Editing a minibinder against a Campylobacter sulfotransferase family protein

The target is a sulfotransferase family 2 domain-containing protein from Campylobacter.

Target sequence: MELKLFKDYHDKYGCIFIHVPKVAGTSIERVVFETDKWLVGHVRALDYINQDKNKFESYFSFAFVRNPFDRMVSAFHYLKKGGGNDYDKNWANENLKDFDTFEQFVLALQNKNVKDKILSWQHFTPQYKFICDENKNIL

Starting binder sequence: MSRFTSYLFVRGRKKLDDSDDDSDSKVFVILVKIEGESFDGGPPTSFRAYLYDPDGRLLPLPPADTEEEIIAEAFRAALEVAEAYRAR

Predicted structure:
Amino acid sequence: MELKLFKDYHDKYGCIFIHVPKVAGTSIERVVFETDKWLVGHVRALDYINQDKNKFESYFSFAFVRNPFDRMVSAFHYLKKGGGNDYDKNWANENLKDFDTFEQFVLALQNKNVKDKILSWQHFTPQYKFICDENKNIL
Amino acid sequence: MSRFTSYLFVRGRKKLDDSDDDSDSKVFVILVKIEGESFDGGPPTSFRAYLYDPDGRLLPLPPADTEEEIIAEAFRAALEVAEAYRAR
């Protein structure tokens, strides 16, 4: 018997909370949905997509990131300063030159070509995995 | 003073108006930067938030005294902006 991932409260609000590991996801769901009955654990976006892709895409999905996002912020700024070697420096000049802030960088990932390029670089692959499935691009 | 940064983001998919027959769509993001401030090394006692819409426009949100309050406001504002953006 397949586990039902889409609950009535998902349908009620049209929103899905994606738990990022090592973040207080339970507290966030209590704040946002004002209930603890909606705690589905650390279900990945891919799990929702595999069960009903059209339904998943019709809803908003949201995530809250604390401290683990700081590693992505640190990687961005590290590379903006030239990284640790000439390969990092050349890559950053080619791929990050148009982004003055981390926020601009994150918003740019809305573009698939930018996202695919960023995901290919070693400093971002581990951090980005929390937001994306390896086989499907969520953000 | 110590500063703690968190992010709330909302992802949605918007159908392109000129593509009724092939289901073309694009992903968009609302990003809320949440800053907590601590003046004595203890837990943060002041919170500010800044919402970035998909076009990069910045909207400062009302400040709050607790993390619970700023997260609730961040989500409310982000959902409102996301709904409006998708409807355009």
């Amino acid at each position: 018997m397949e586990l039902k991932l889409f609950k009535d409260y998902h349908d009620k609000y049209g929103c899905i909370f994606i738990h990022v590991p090592k973040v207080a996801g339970t507290s966030i769901e209590r704040v946002v949905f004002e209930t603890d009955k909606w705690l589905v654990g650390h279900v990945r976006a891919l799990d929702y997509i595999n069960q009903d892709k059209n339904k998943f895409e019709s809803y908003f999905s949201f995530a809250f990131v604390r401290n683990p996002f700081d590693r992505m912020v640190s990687a961005f700024h590290y590379l903006k300063k030239g990284g640790g070697n000439d390969y990092d420096k050349n890559w950053a000049n080619e791929n990050l030159k148009d982004f003055d802030t981390f926020e601009q960088f994150v918003l740019a990932l809305q573009n698939k070509n930018v996202k695919d390029k960023i995901l290919s670089w070693q400093h971002f692959t581990p951090q980005y995995k929390f937001i994306c499935d390896e086989n499907k691009n969520i953000l | 003073m110590s500063r703690f940064t968190s992010y709330l983001f909302v992802r949605g998919r918007k159908k392109l108006d000129d593509s009724d027959d092939d289901s073309d769509s694009k992903v968009f993001v609302i990003l809320v930067k949440i800053e907590g401030e601590s003046f004595d090394g203890g837990p943060p006692t002041s919170f500010r938030a800044y919402l970035y819409d998909p076009d990069g426009r910045l909207l400062p949100l009302p400040p709050a005294d607790t993390e619970e309050e700023i997260i609730a406001e961040a989500f409310r504002a982000a959902l409102e902006v996301a709904e409006a953006y998708r409807a355009r």

Every structure and every verdict on binding here comes from prediction, and none has been measured.

Round 1. What do V27F and E83D do to the starting binder?

Prediction: They diminish binding, and the start remains the running best. Binder Val27 only grazes target Gln110, while binder Glu83 rests against target Phe60. The shorter aspartate may reach that ring less well, but the variant cannot be placed reliably, so the cause stays open.

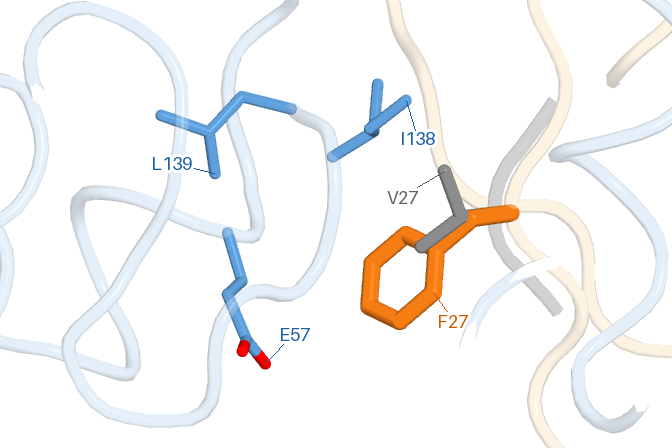
V27F near target Glu57, Ile138 and Leu139, with the old side chain gray, the new one orange and target residues blue. Throughout, dashed lines are the polar contacts of just the one model drawn; the text counts only contacts that most of the models share.

Round 2. How does the binder fare with L8F and E68T?

Prediction: Binding is about unchanged, and neither edit is kept. Binder Phe8 touches target Phe62 as well as Phe64, and binder Thr68 keeps the glutamate's contact with target Val31. Binder Arg76 gains a salt bridge to target Glu34, but packing lost elsewhere may offset these additions.

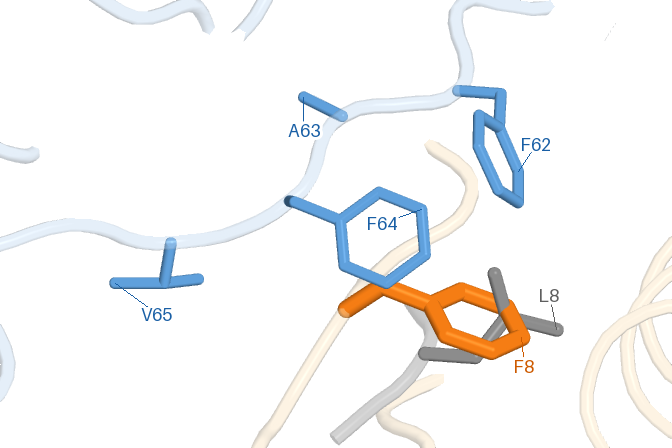
L8F beside target Phe62, Ala63, Phe64 and Val65.

Round 3. What follows from F9M, R13N, F28Y and E67S?

Prediction: The set is inferior by the score and is dropped. In the running best, binder Arg13 and Glu67 form salt bridges with target Glu57 and Arg66, while binder Phe9 and Phe28 meet target Val65 and Phe60. Neutralizing both charges could matter, though no dependable pose emerges to show it.

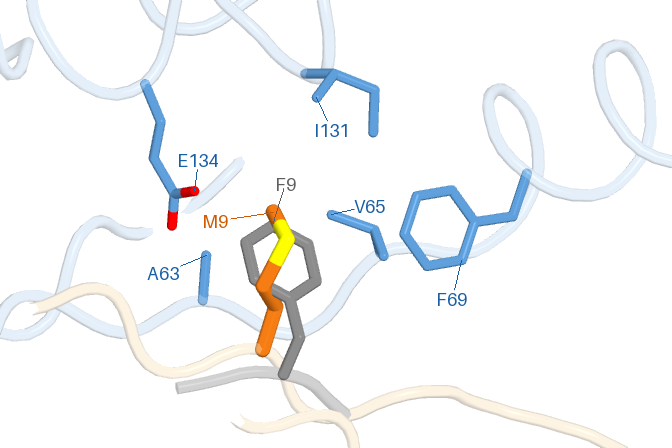
F9M among target Ala63, Val65, Phe69 and Ile131.

Round 4. How do Y7D and R86Y compare with the running best?

Prediction: They bring a loss, with no trustworthy pose. Binder Tyr7 lies against target Phe69, Phe102 and Glu103, and binder Arg86 hydrogen-bonds to the backbone of target Ser58. Aspartate would trade ring packing for a negative charge near a glutamate, a plausible cost, although either edit could be responsible.

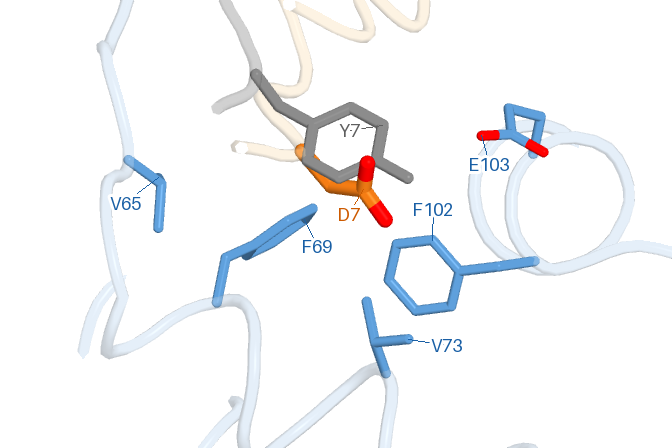
Y7D laid onto the earlier pose, near target Val65, Phe69, Phe102 and Glu103.

Round 5. What is the effect of R11D with A82M?

Prediction: The pair greatly diminishes binding and leaves the placement uncertain. Binder Arg11 forms a salt bridge with target Glu57, which aspartate would probably repel. Binder Ala82 sits against target Phe60, where methionine may be too bulky.

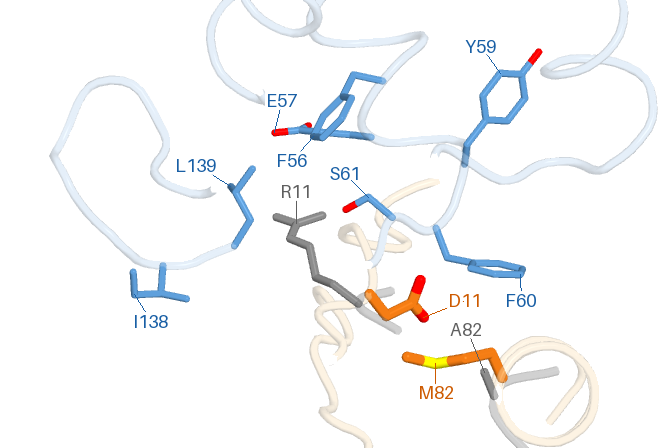
R11D and A82M near target Glu57, Phe60, Ser61 and Ile138.

Round 6. What happens with V10F and V29T?

Prediction: They boost binding, and this design becomes the running best. Like the valine before it, binder Phe10 contacts target Phe60 and Phe62, but its ring may fill that aromatic patch better. Binder Thr29 gives up the valine's contacts with target Gln110 and just brushes target Leu139. Neither edit can be credited alone.

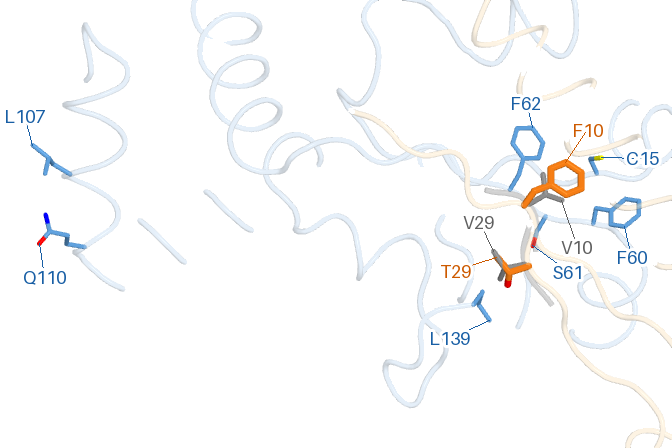
V10F and V29T with target Phe60, Phe62, Gln110 and Leu139.

Round 7. What do T5V and R13V change?

Prediction: The variant is roughly level by the score and is set aside. Binder position 5 bonds to target Asn67 through the backbone, which valine does too. Binder Val13 replaces a salt bridge to target Glu57 with simple packing, suggesting that this bridge is dispensable.

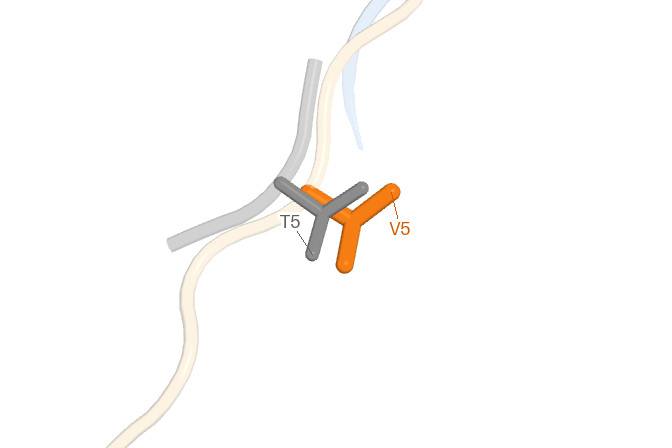
T5V, with no target residue close enough to be drawn.

Round 8. Where do Y7F, E67Q, F75I and E83R leave the design?

Prediction: It is inferior by the score. Binder Phe7 and Arg83 preserve contacts with target Val65 and Phe60, respectively. However, binder Gln67 lacks the hydrogen bonds that Glu67 now makes to the backbone of target Gly25 and Thr26, and binder Ile75 reaches target Ile28 instead of Cys15. Binder Phe10 also leaves target Phe60. Any of these shifts might contribute.

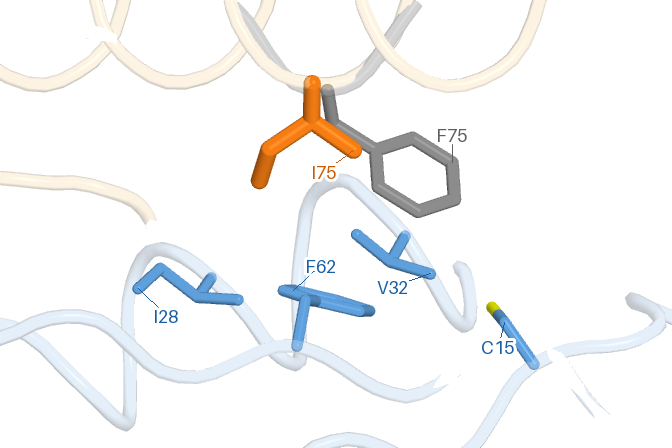
F75I among target Cys15, Ile28, Val32 and Phe62.

Round 9. How does L8F fare when paired with I34L?

Prediction: The result is a large loss. Both binder positions still touch target Phe64, but position 8 loses target Phe62, and binder Thr5 loses its backbone bond to target Asn67. The binder's first strand may have shifted. Since L8F is tolerated in round 2, the cause could be I34L, the pairing, or the nearby binder Phe10 introduced since.

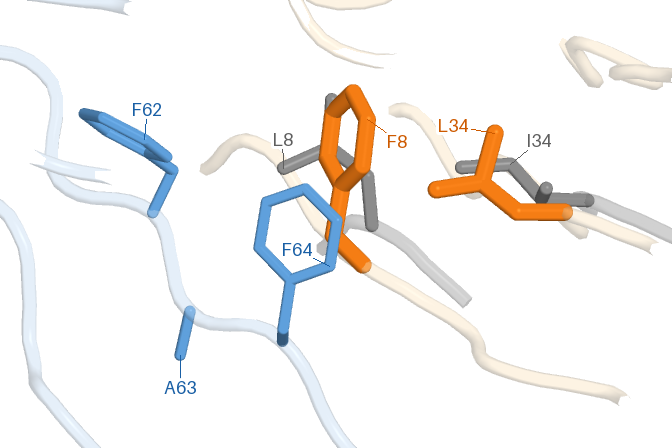
L8F and I34L beside target Phe62, Ala63 and Phe64.

Round 10. What comes of L8H and A82G?

Prediction: They sharply diminish binding, and no reliable complex forms in the model. Binder Leu8 nestles against target Phe62 and Phe64, a greasy surface that probably suits polar histidine poorly. Glycine removes the binder methyl group touching target Phe60 and may loosen the helix.

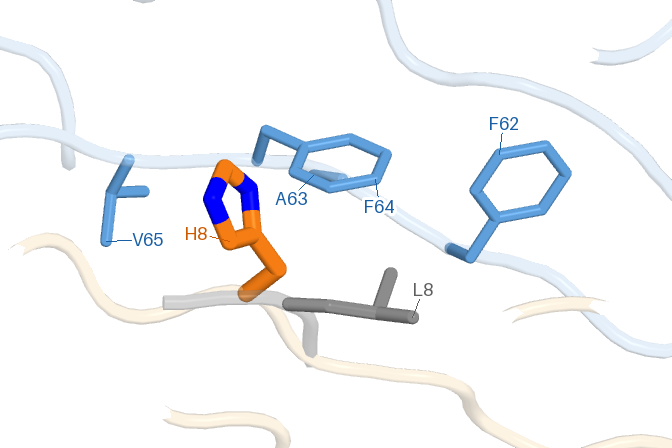
L8H laid onto the earlier pose, beside target Phe62 and Phe64.

Round 11. How do F4K, E67S, E68D and E83I perform together?

Prediction: They amount to a loss. Binder Asp68 adds a salt bridge to target Arg30, and binder Ile83 stays on target Phe60, but binder Lys4 and Ser67 make no lasting contact. The old Phe4 contributes little visible contact, so losing binder Glu67's hold on target Ala24, Gly25 and Thr26 seems the likelier cost.

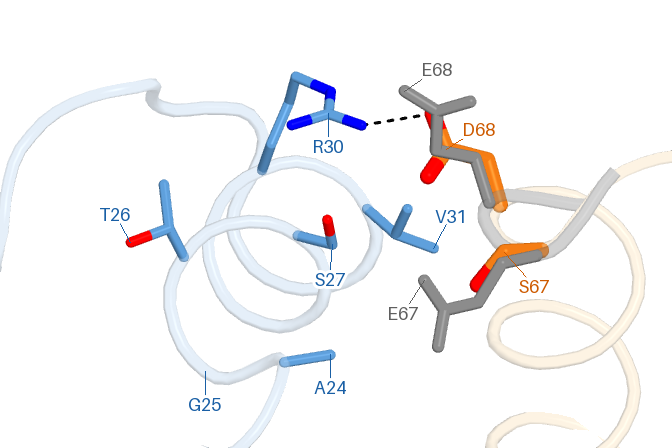
E68D and E67S near target Ala24, Gly25, Thr26, Arg30 and Val31.

Round 12. What do L8D and A82P do?

Prediction: The design is far inferior by the score, with no settled pose. Aspartate would put a charge where binder Leu8 meets target Phe62 and Phe64. Proline, lacking a backbone amide hydrogen, may distort the binder helix where Ala82 meets target Phe60.

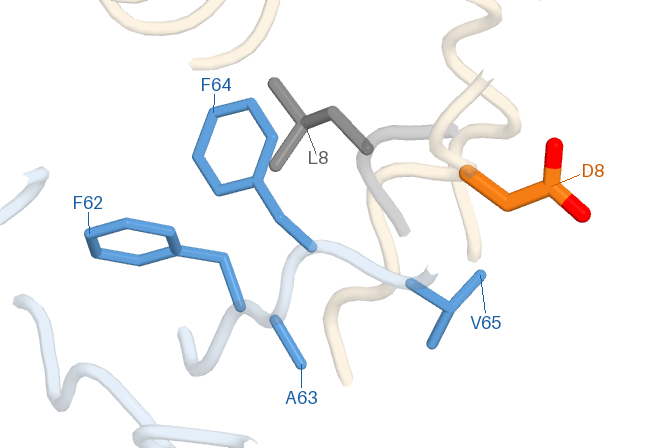
L8D laid onto the earlier pose, beside target Phe62 and Phe64.

Round 13. What results from F10Y, E67F, F75E and A82P?

Prediction: The loss is large, and the variant has no dependable placement. Binder Phe10 and Phe75 both lean on target Phe62, and the latter also covers target Cys15 and Val32. Adding polarity there is probably costly, but the helix proline and the removal of binder Glu67 cloud the attribution.

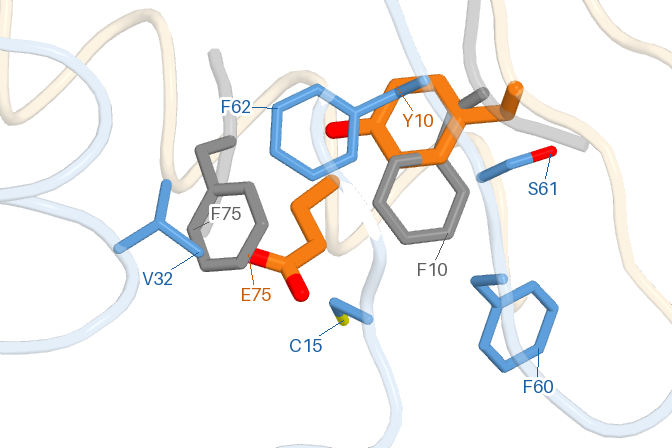
F10Y and F75E among target Cys15, Val32, Phe60 and Phe62.

Round 14. How does the running best, still from round 6, respond to F9L and A72V?

Prediction: The variant is superior by the score, and both edits carry forward. Binder Leu9 keeps the backbone bond to target Ala63 and the packing against target Val65. Binder Val72, like alanine, only skims target Val31. Binder Glu67 gains a hydrogen bond to target Thr26, but otherwise the contacts do little to explain the result.

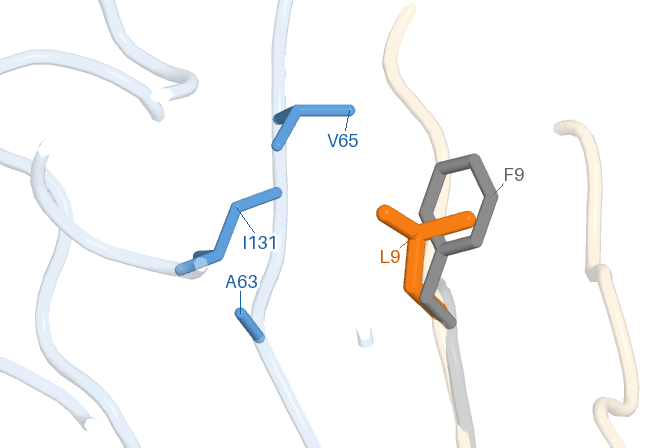
F9L near target Ala63, Val65 and Ile131.

Round 15. What is the effect of E68L and I71M?

Prediction: Binding stays about the same, so the running best stands. Binder position 68 moves from target Val31 to Ser27 and Ile28, and binder Met71 adds target Ala24 to the isoleucine's contacts. Meanwhile binder Glu67 loses its hydrogen bonds to target Gly25 and Thr26, perhaps cancelling the extra packing.

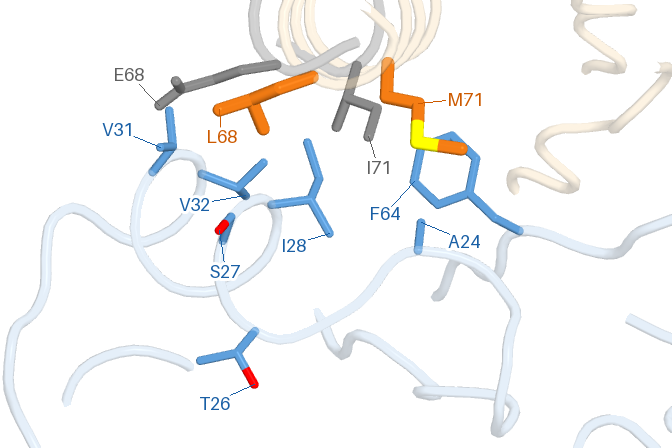
I71M and E68L with target Ala24, Ser27, Ile28, Val31 and Phe64.

Round 16. What happens with Y7W, S46D, E67Q and I71F?

Prediction: They boost binding and are all kept. Binder Trp7 retains the backbone bond to target Val65 and extends its packing to target Arg66. Binder Phe71 reaches target Ala24 as well as Ile28 and Phe64. Binder Gln67 bonds to the backbone of target Val23 instead of Gly25 and Thr26, while binder position 46 still has no stable contact. The larger rings may drive the gain, but no variant isolates them.

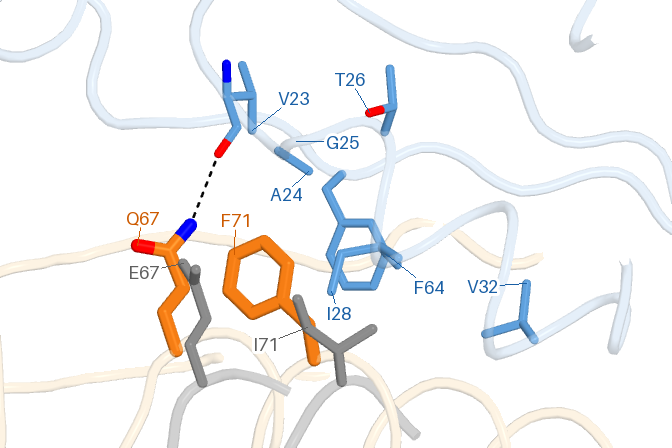
I71F and E67Q near target Val23, Ala24, Ile28 and Phe64.

The overall best is the round 16 design, carrying Y7W, F9L, V10F, V29T, S46D, E67Q, I71F and A72V. It is far superior to the start by the score, and its interface is modelled with confidence.

Final binder sequence: MSRFTSWLLFRGRKKLDDSDDDSDSKVFTILVKIEGESFDGGPPTDFRAYLYDPDGRLLPLPPADTQEEIFVEAFRAALEVAEAYRAR

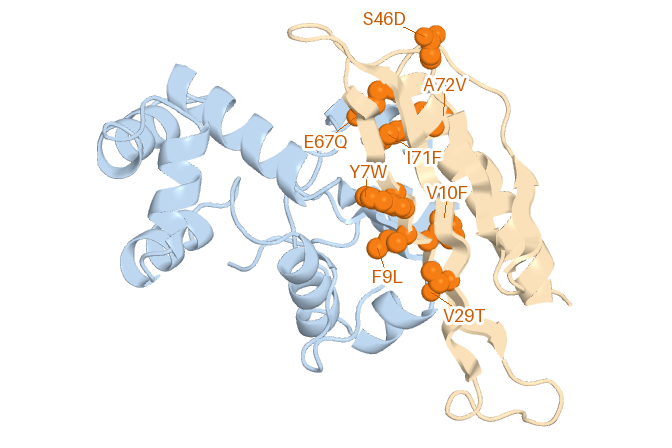
The whole final complex, with the target pale blue, the binder pale orange and side chains that differ from the start as orange spheres.

What does this target want from a binder? The predictions favor a strand whose backbone at positions 5, 7, 9 and 11 pairs with target Asn67, Val65, Ala63 and Ser61. Along that binder strand they favor a large aromatic at 7, leucine at 8 and 9, phenylalanine at 10, and arginine at 11 facing target Glu57. Binder Thr5 and Arg13 appear more replaceable.

They also favor a helix that helps cover target Phe60, Phe62 and Phe64 and the neighboring Ile28, Val31 and Val32. In the binder this means phenylalanines at 71 and 75, valine at 72, leucine at 79 and alanine at 82, with a polar side chain at 67 long enough to reach the target backbone. Because the edits come in groups, these preferences are inferences. With that caveat, the predictions argue against acids at binder positions 7, 11 and 75, polar residues at 8, and glycine, proline or methionine at 82.